Our target was a tautomerase from the Hyphomicrobiales, and the sequence we used may be just one domain of the protein. The site combined two helical stretches with neighbouring loops and both ends of the chain, mixing nonpolar patches with charged side chains.

The target sequence was: MPLLKIHTIEGRTSEEISTLLDVLHRAMVDSFGVPEDDRYQILSQHPADHLRALDTGLGFTRTKKFVLVEIVSRPRPRAQKELFYEKACSGLLRACGIGSTDVMFTFVTNSDEDWSFGLGQAQFLTGAL

We began from this 83-residue minibinder: HHHRRRRERRRLRRIEGPRMAGMTPYRRRYVNAMVDAGLRLLDEGLLTDEDLDEYEEAADDEDAADRMLDRIVERAVRRFREQ

Here is the predicted structure of the unmutated complex.
């Protein structure tokens, strides 16, 4: 049950945003094998001077198409994360024209007790999930 | 190709279904999602019949099946990079 937080530089239309979010959801479902209706996405568009991303010395240049994807999730196997990076980048290029040097991912790993989906309950602890 | 997809769906359900028996409605949907993801990987050439054979051999032991699944996904990453 991942929560995706997606940070972009402003300038995309609603349709472009919808396509971007759909691509990321497809990649997540295919890589982690979660149900289609496990969808929690927050998109934030930022003025260009509020989102600064360099290359950590890796030798590539970011453009205004830059996308940072933060994935808040219980632990995922390394191979599933790597598959997600690959499939997400492939989908973002094909459907959105976003090259992989403009895509950054980071995982924030938490545990069962860190989730409450509603009713003031931790549903992974109650056994409902 | 419809016959192959139906056959592969049955294989994946046999592997995942018993491990999830007696589960909440969400966990049953999770099994279906795992099967559907597996079928998409097969269609893309990222999983093979040999991968399914190995997974089926491990299916009676949850720990062995989990380890085999991790190895199979690692192979899928390598194959994806090669495409």
């Amino acid at each position: 049950m991942p929560l995706l937080k997606i940070h972009t530089i402003e300038g995309r239309t609603s349709e472009e945003i919808s396509t971007l979010l759909d691509v990321l959801h497809r990649a997540m479902v295919d890589s982690f094998g979660v149900p289609e209706d496990d969808r929690y996405q927050i998109l934030s568009q930022h003025p260009a001077d509020h989102l600064r991303a360099l290359d950590t010395g890796l030798g590539f240049t970011r453009t205004k198409k830059f996308v940072l994807v933060e994935i808040v999730s219980r632990p995922r196997p390394r191979a599933q994360k790597e598959l997600f990076y690959e499939k997400a980048c492939s989908g973002l290029l094909r459907a959105c024209g976003i090259g992989s040097t403009d895509v950054m991912f980071t995982f924030v790993t938490n545990s069962d007790e860190d989730w409450s989906f509603g009713l003031g309950q931790a549903q992974f602890l109650t056994g409902a999930l | 190709h419809h016959h192959r997809r139906r056959r592969e769906r049955r294989r994946l359900r046999r592997i995942e279904g018993p491990r999830m028996a007696g589960m909440t409605p969400y966990r049953r949907r999770y099994v279906n999602a795992m099967v559907d993801a597996g079928l998409r990987l097969l269609d893309e050439g990222l999983l093979t019949d040999e991968d399914l054979d190995e997974y089926e051999e491990a299916a009676d032991d949850e720990d062995a099946a989990d380890r085999m699944l991790d190895r199979i996904v690692e192979r899928a990453v390598r194959r994806f990079r090669e495409q």

All the complexes here were computer models, so the structures and binding outcomes alike were predicted rather than measured.

The binder's second helix lay along target residues 30 to 38, and its fourth helix faced the target helix bearing Leu83 and Glu86. Each design was built from, and compared with, the best one so far, which I'll call the parent sequence.

We started with Tyr30→Lys, at a binder position that rested against the target's Val34. This was predicted to stabilize the complex, and it became the parent sequence. The lysine lay against the target's Pro35, while the binder's Phe80 lost touch with target Ser90. The new positive charge also sat near target Arg74, normally an unfavourable pairing, so the contacts did not readily explain the gain.

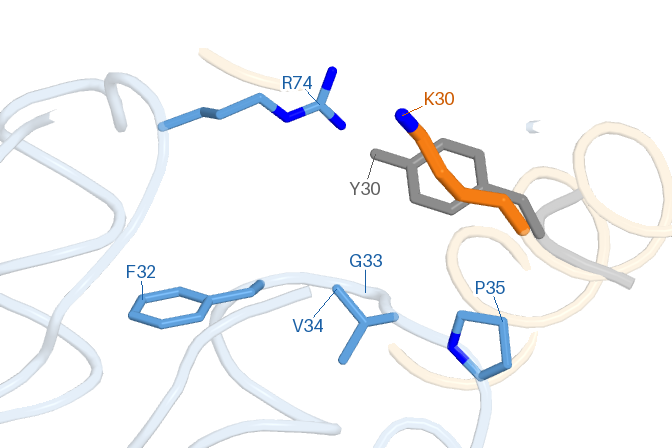
Tyr30→Lys beside target Val34, Pro35 and Arg74, with the old side chain gray, the new one orange and target residues blue. Dashes in these pictures mark polar contacts in a single prediction; the description keeps to bonds found in a majority of the models.

Next came Glu44→Asp. The glutamate formed a salt bridge with the target's Lys87 and lay near the like-charged target Asp30. We could expect a weaker binder from this design, and the model found no reliable placement for it. Aspartate keeps the charge but is one carbon shorter, so reach may have mattered.

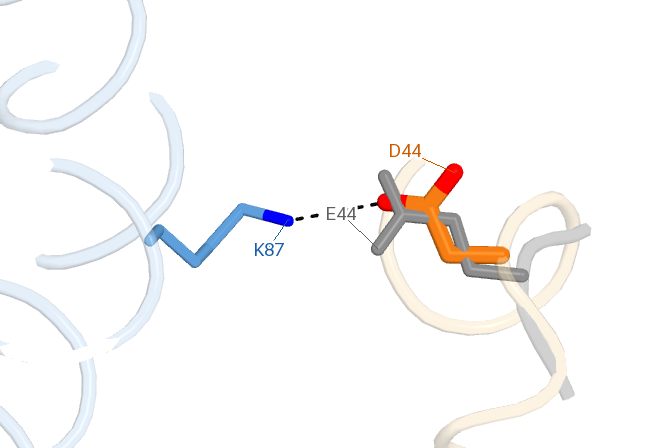
Glu44→Asp with the target's Lys87.

Arg81→Ser replaced an arginine that paired with the target's Glu82 and Glu86. The substitution was predicted to destabilize the complex. Serine made no lasting contact, probably being too short, and lacking the charge, to engage that acidic pair.

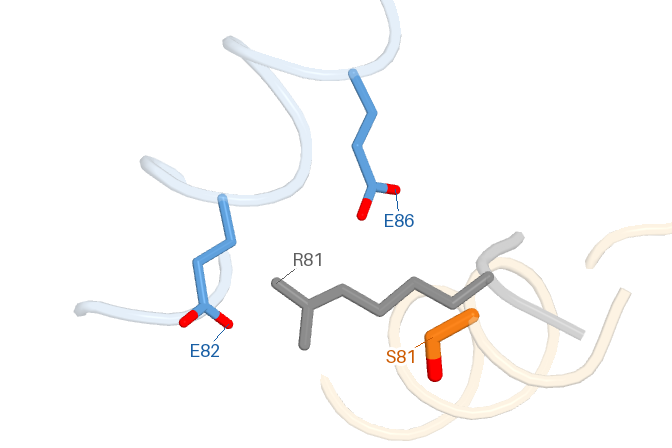
Arg81→Ser with target Glu82 and Glu86.

In Ala37→Leu, the original methyl group sat against the target's Asp30. This design was expected to be a weaker binder. Leucine touched target Gly33 instead, and the binder's Ala33 and Leu41 lost their contacts with target Pro35 and Leu83. The extra bulk may have nudged the helix out of its seat.

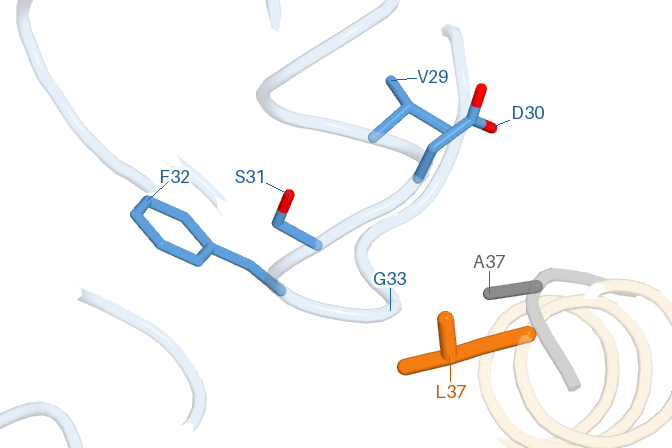
Ala37→Leu beside target residues Val29 through Gly33.

On the fourth helix, Val77→Tyr altered a residue nestled against the target's Glu82 and Leu83. The prediction was a less stable complex, with no dependable binding arrangement. Perhaps a space suited to valine could not take an aromatic ring.

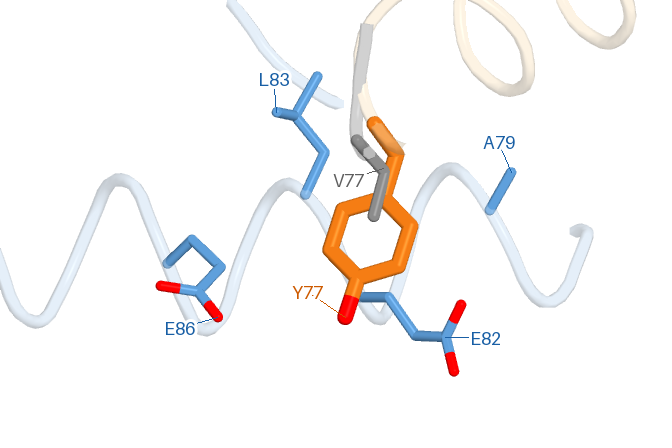
Val77→Tyr near target Ala79, Glu82, Leu83 and Glu86.

Then we had Arg29→Asn + Ala37→Asn + Leu41→Ile. On the target, the arginine touched Pro35 and paired with Asp37, the alanine met Asp30, and the leucine met Leu83. Together these were predicted to destabilize the complex greatly. The binder's position became uncertain, and no single substitution could be blamed.

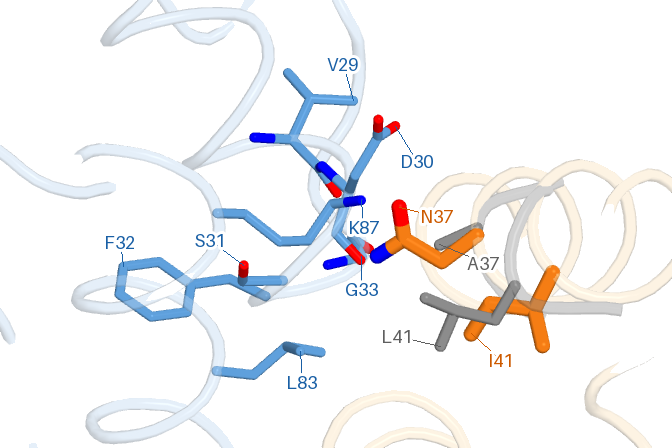
Ala37→Asn and Leu41→Ile, laid onto the earlier design's pose, near target Asp30, Gly33, Leu83 and Lys87.

Arg29→Met changed only that arginine, the partner of target Pro35 and Asp37. A weaker binder was expected, and no trustworthy pose emerged. Methionine offers length without charge, which suggested that a positive group helped beside this acidic loop.

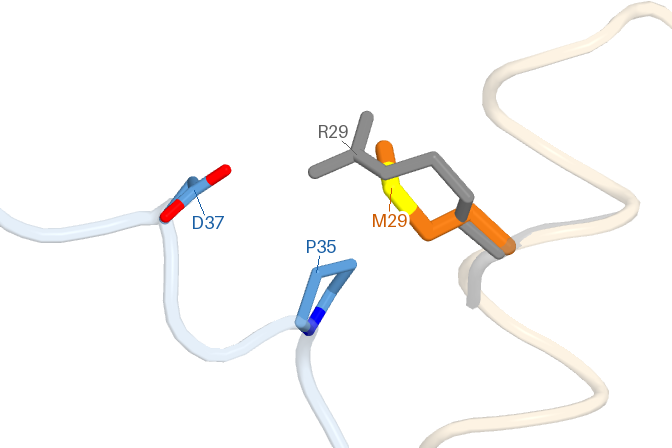
Arg29→Met with target Pro35 and Asp37.

With Arg81→Asn we returned to the arginine bridging target Glu82 and Glu86. This was predicted to destabilize the complex. Asparagine only grazed Glu86, and the binder's Ala37 came away from target Asp30. As with serine, a short neutral group seemed a poor stand-in for a long positive one.

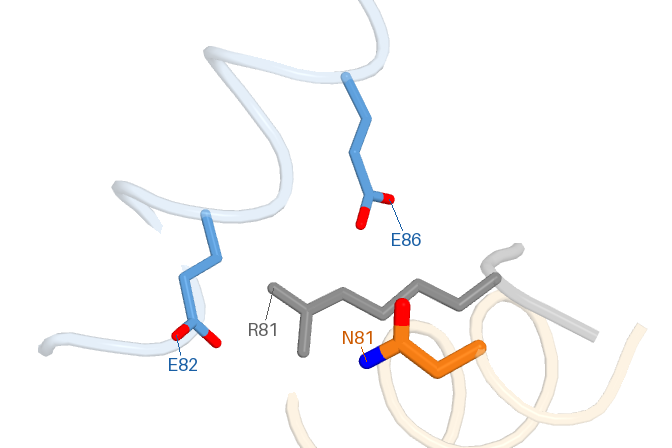
Arg81→Asn with target Glu82 and Glu86.

Met34→Asn exchanged a residue lying against the target's Gly33. The result was expected to be a weaker binder, and the model could not settle on how it docked. Glycine leaves the backbone exposed, and flexible, nonpolar methionine may have covered it better than a short amide could.

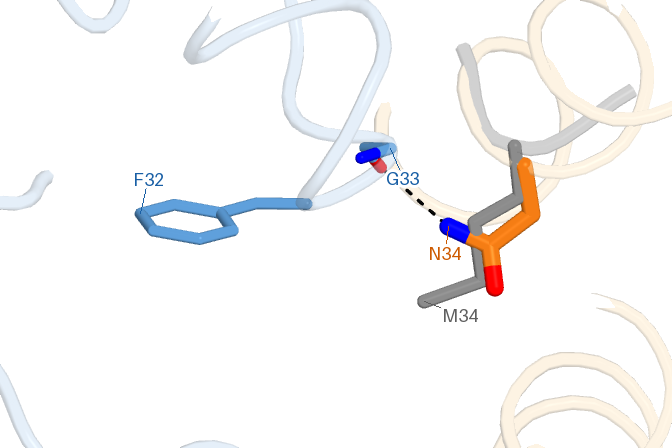
Met34→Asn beside target Phe32 and Gly33.

Now to Phe80→Ile, where the ring leaned on the target's Glu86. This design was expected to be a much stronger binder, and it became the parent sequence. Isoleucine kept that contact, although the binder's Arg81 lost its salt bridge to Glu86. A more compact nonpolar group may have fitted the target helix better, but the contacts alone did not account for so large a gain.

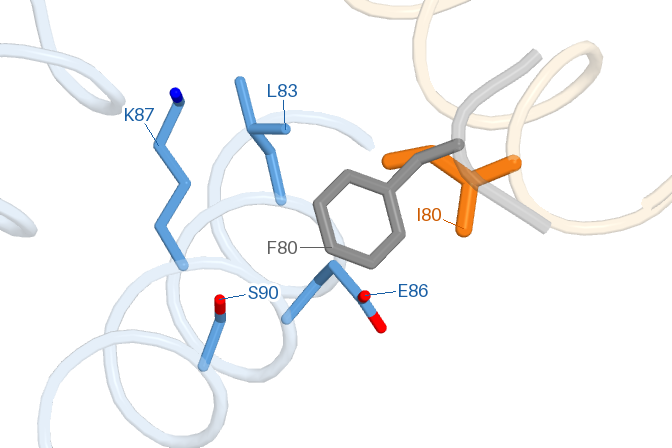
Phe80→Ile with target Leu83, Glu86, Lys87 and Ser90.

Asn32→Gln involved a binder residue with no persistent target contact. Predicted stability was essentially unchanged, and the parent sequence stayed. Glutamine also made no lasting contact, as might be expected for a similar side chain away from the interface.

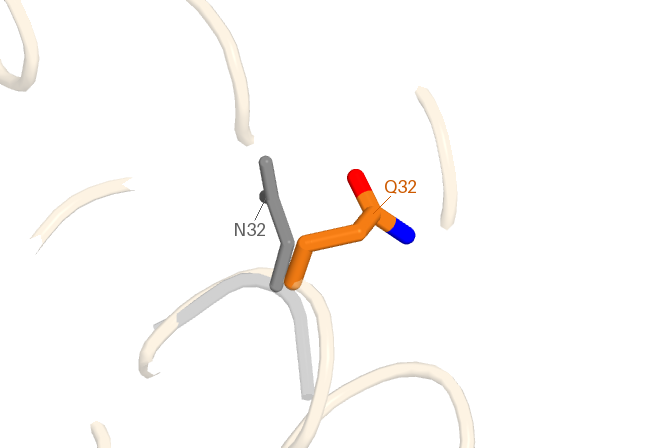
Asn32→Gln, with no target residue close enough to be drawn.

Tyr26→Gln replaced a ring that touched the target's Met1, Pro35, Asp38 and Leu129 and hydrogen-bonded to Asp38. The model predicted a greatly destabilized complex. Glutamine merely brushed target Ala128 and Leu129. The binder's Arg27 let go of Leu129 and its Lys30 left Pro35, although its Arg29 gained a salt bridge to Asp38. The tyrosine had apparently anchored its neighbours too.

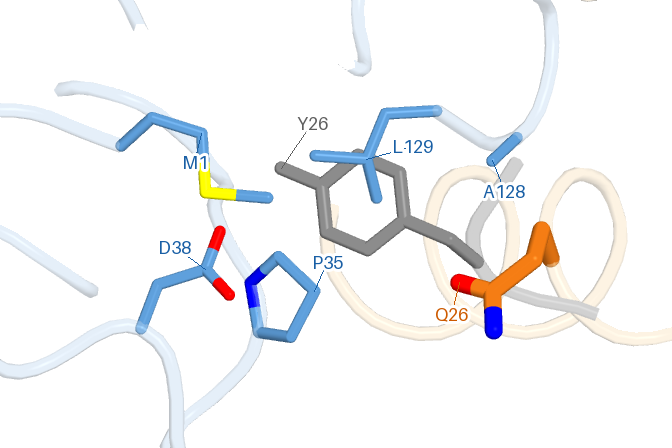
Tyr26→Gln among target Met1, Pro35, Asp38, Ala128 and Leu129.

Another design combined Tyr26→Phe + Val73→Phe + Ile80→Ala. Tyrosine held the contacts just described, valine touched target Ala79, Gln80 and Leu83, and isoleucine met target Glu86. It was expected to be a far weaker binder. Phe26 retained only Leu129, Phe73 kept Gln80 and Leu83, and Ala80 still touched Glu86. The binder's Arg27 and Lys30 again lost their contacts, despite salt bridges gained by its Arg29 and Arg81. That echo of the glutamine design pointed to the missing tyrosine hydroxyl, though its effect was not isolated.

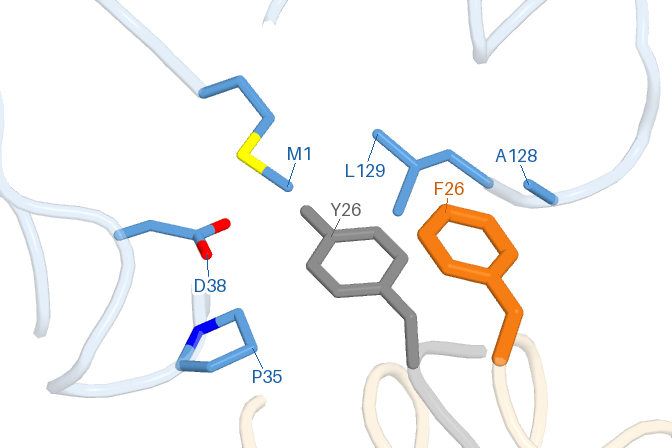
Tyr26→Phe among target Met1, Pro35, Asp38, Ala128 and Leu129.

Arg27→Asn changed a residue that lay along the target's terminal Leu129 and hydrogen-bonded to its backbone. This was predicted to destabilize the complex. Asparagine scarcely reached Leu129, so arginine's length was probably what made both interactions possible.

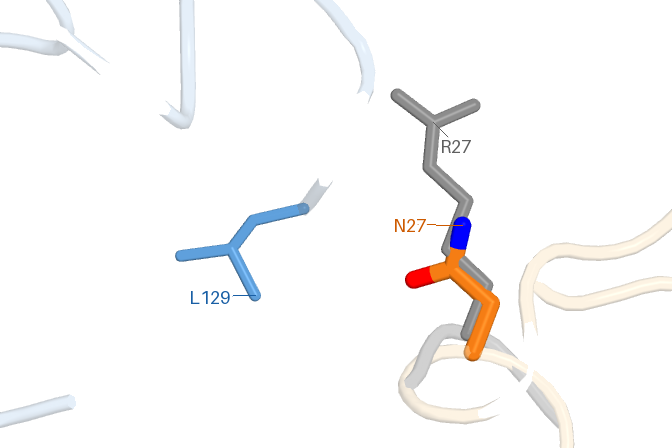
Arg27→Asn with the target's Leu129.

Tyr26→Ile again replaced the ring contacting target Met1, Pro35, Asp38 and Leu129. A much weaker binder was expected, with no convincing docked pose. Nonpolar character alone seemed insufficient, since all the replacements at this position lacked tyrosine's combination of ring and hydroxyl.

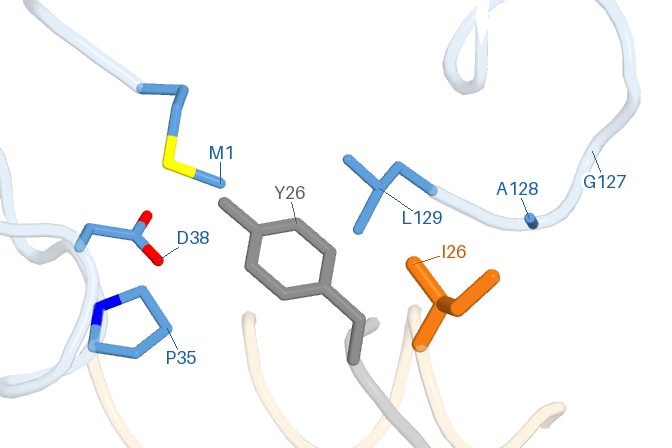
Tyr26→Ile near target Met1, Pro35, Asp38 and Leu129.

In Glu16→Gln + Gly38→Leu + Val73→Phe, the glutamate and glycine had no regular target contacts, while the valine touched target Ala79, Gln80 and Leu83. The combination was predicted to stabilize the complex and was carried forward. Gln16 and Leu38 stayed clear of the target, and Phe73 lay on Gln80 and Leu83. The binder's Arg81 regained its bridge to target Glu86, while its Arg29 lost the bridge to target Asp37 and its Asp70 left target Pro77. Replacing glycine may have steadied the helix, or the ring may have improved packing, but these could not be separated.

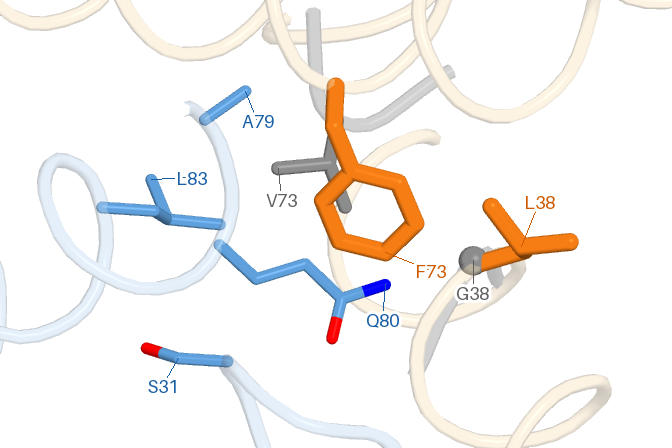
Val73→Phe and Gly38→Leu with target Ser31, Ala79, Gln80 and Leu83.

That design was the best overall, carrying Glu16→Gln + Tyr30→Lys + Gly38→Leu + Val73→Phe + Phe80→Ile. It was expected to be a much stronger binder than the start, and its interface was modelled with confidence.

Its sequence was: HHHRRRRERRRLRRIQGPRMAGMTPYRRRKVNAMVDALLRLLDEGLLTDEDLDEYEEAADDEDAADRMLDRIFERAVRRIREQ

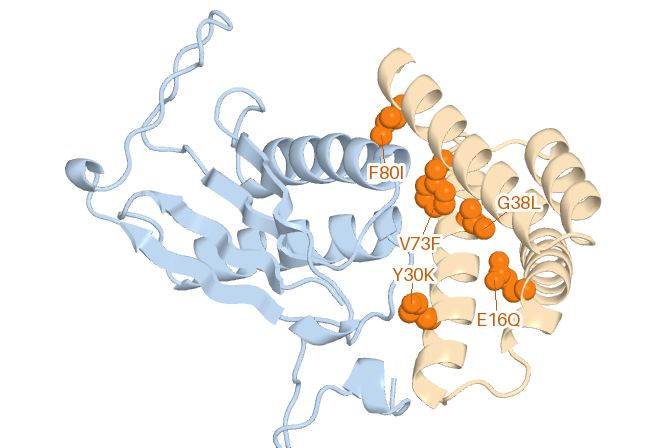
The whole final complex, with the target pale blue, the binder pale orange and side chains differing from the start as orange spheres.

So what did this target want? On the binder's second helix, the predictions favored tyrosine at 26, for packing and a hydrogen bond to target Asp38, and arginine at 27 to reach the target's terminus. They preferred lysine to tyrosine at 30, methionine at 34 and a small alanine at 37. Arginine at 29 also did better than its replacements, although its salt bridge did not survive in the best design.

Around the target's Leu83, they favored nonpolar binder residues of the right size: Leu41, Val77 and especially Ile80, with Phe73 accepted in combination. Long charged side chains flanked these, Glu44 for target Lys87 and Arg81 for target Glu82 and Glu86. The things to avoid, by these predictions, were extra bulk at 37 or 77, shortened charged side chains and, above all, the loss of the binder's Tyr26.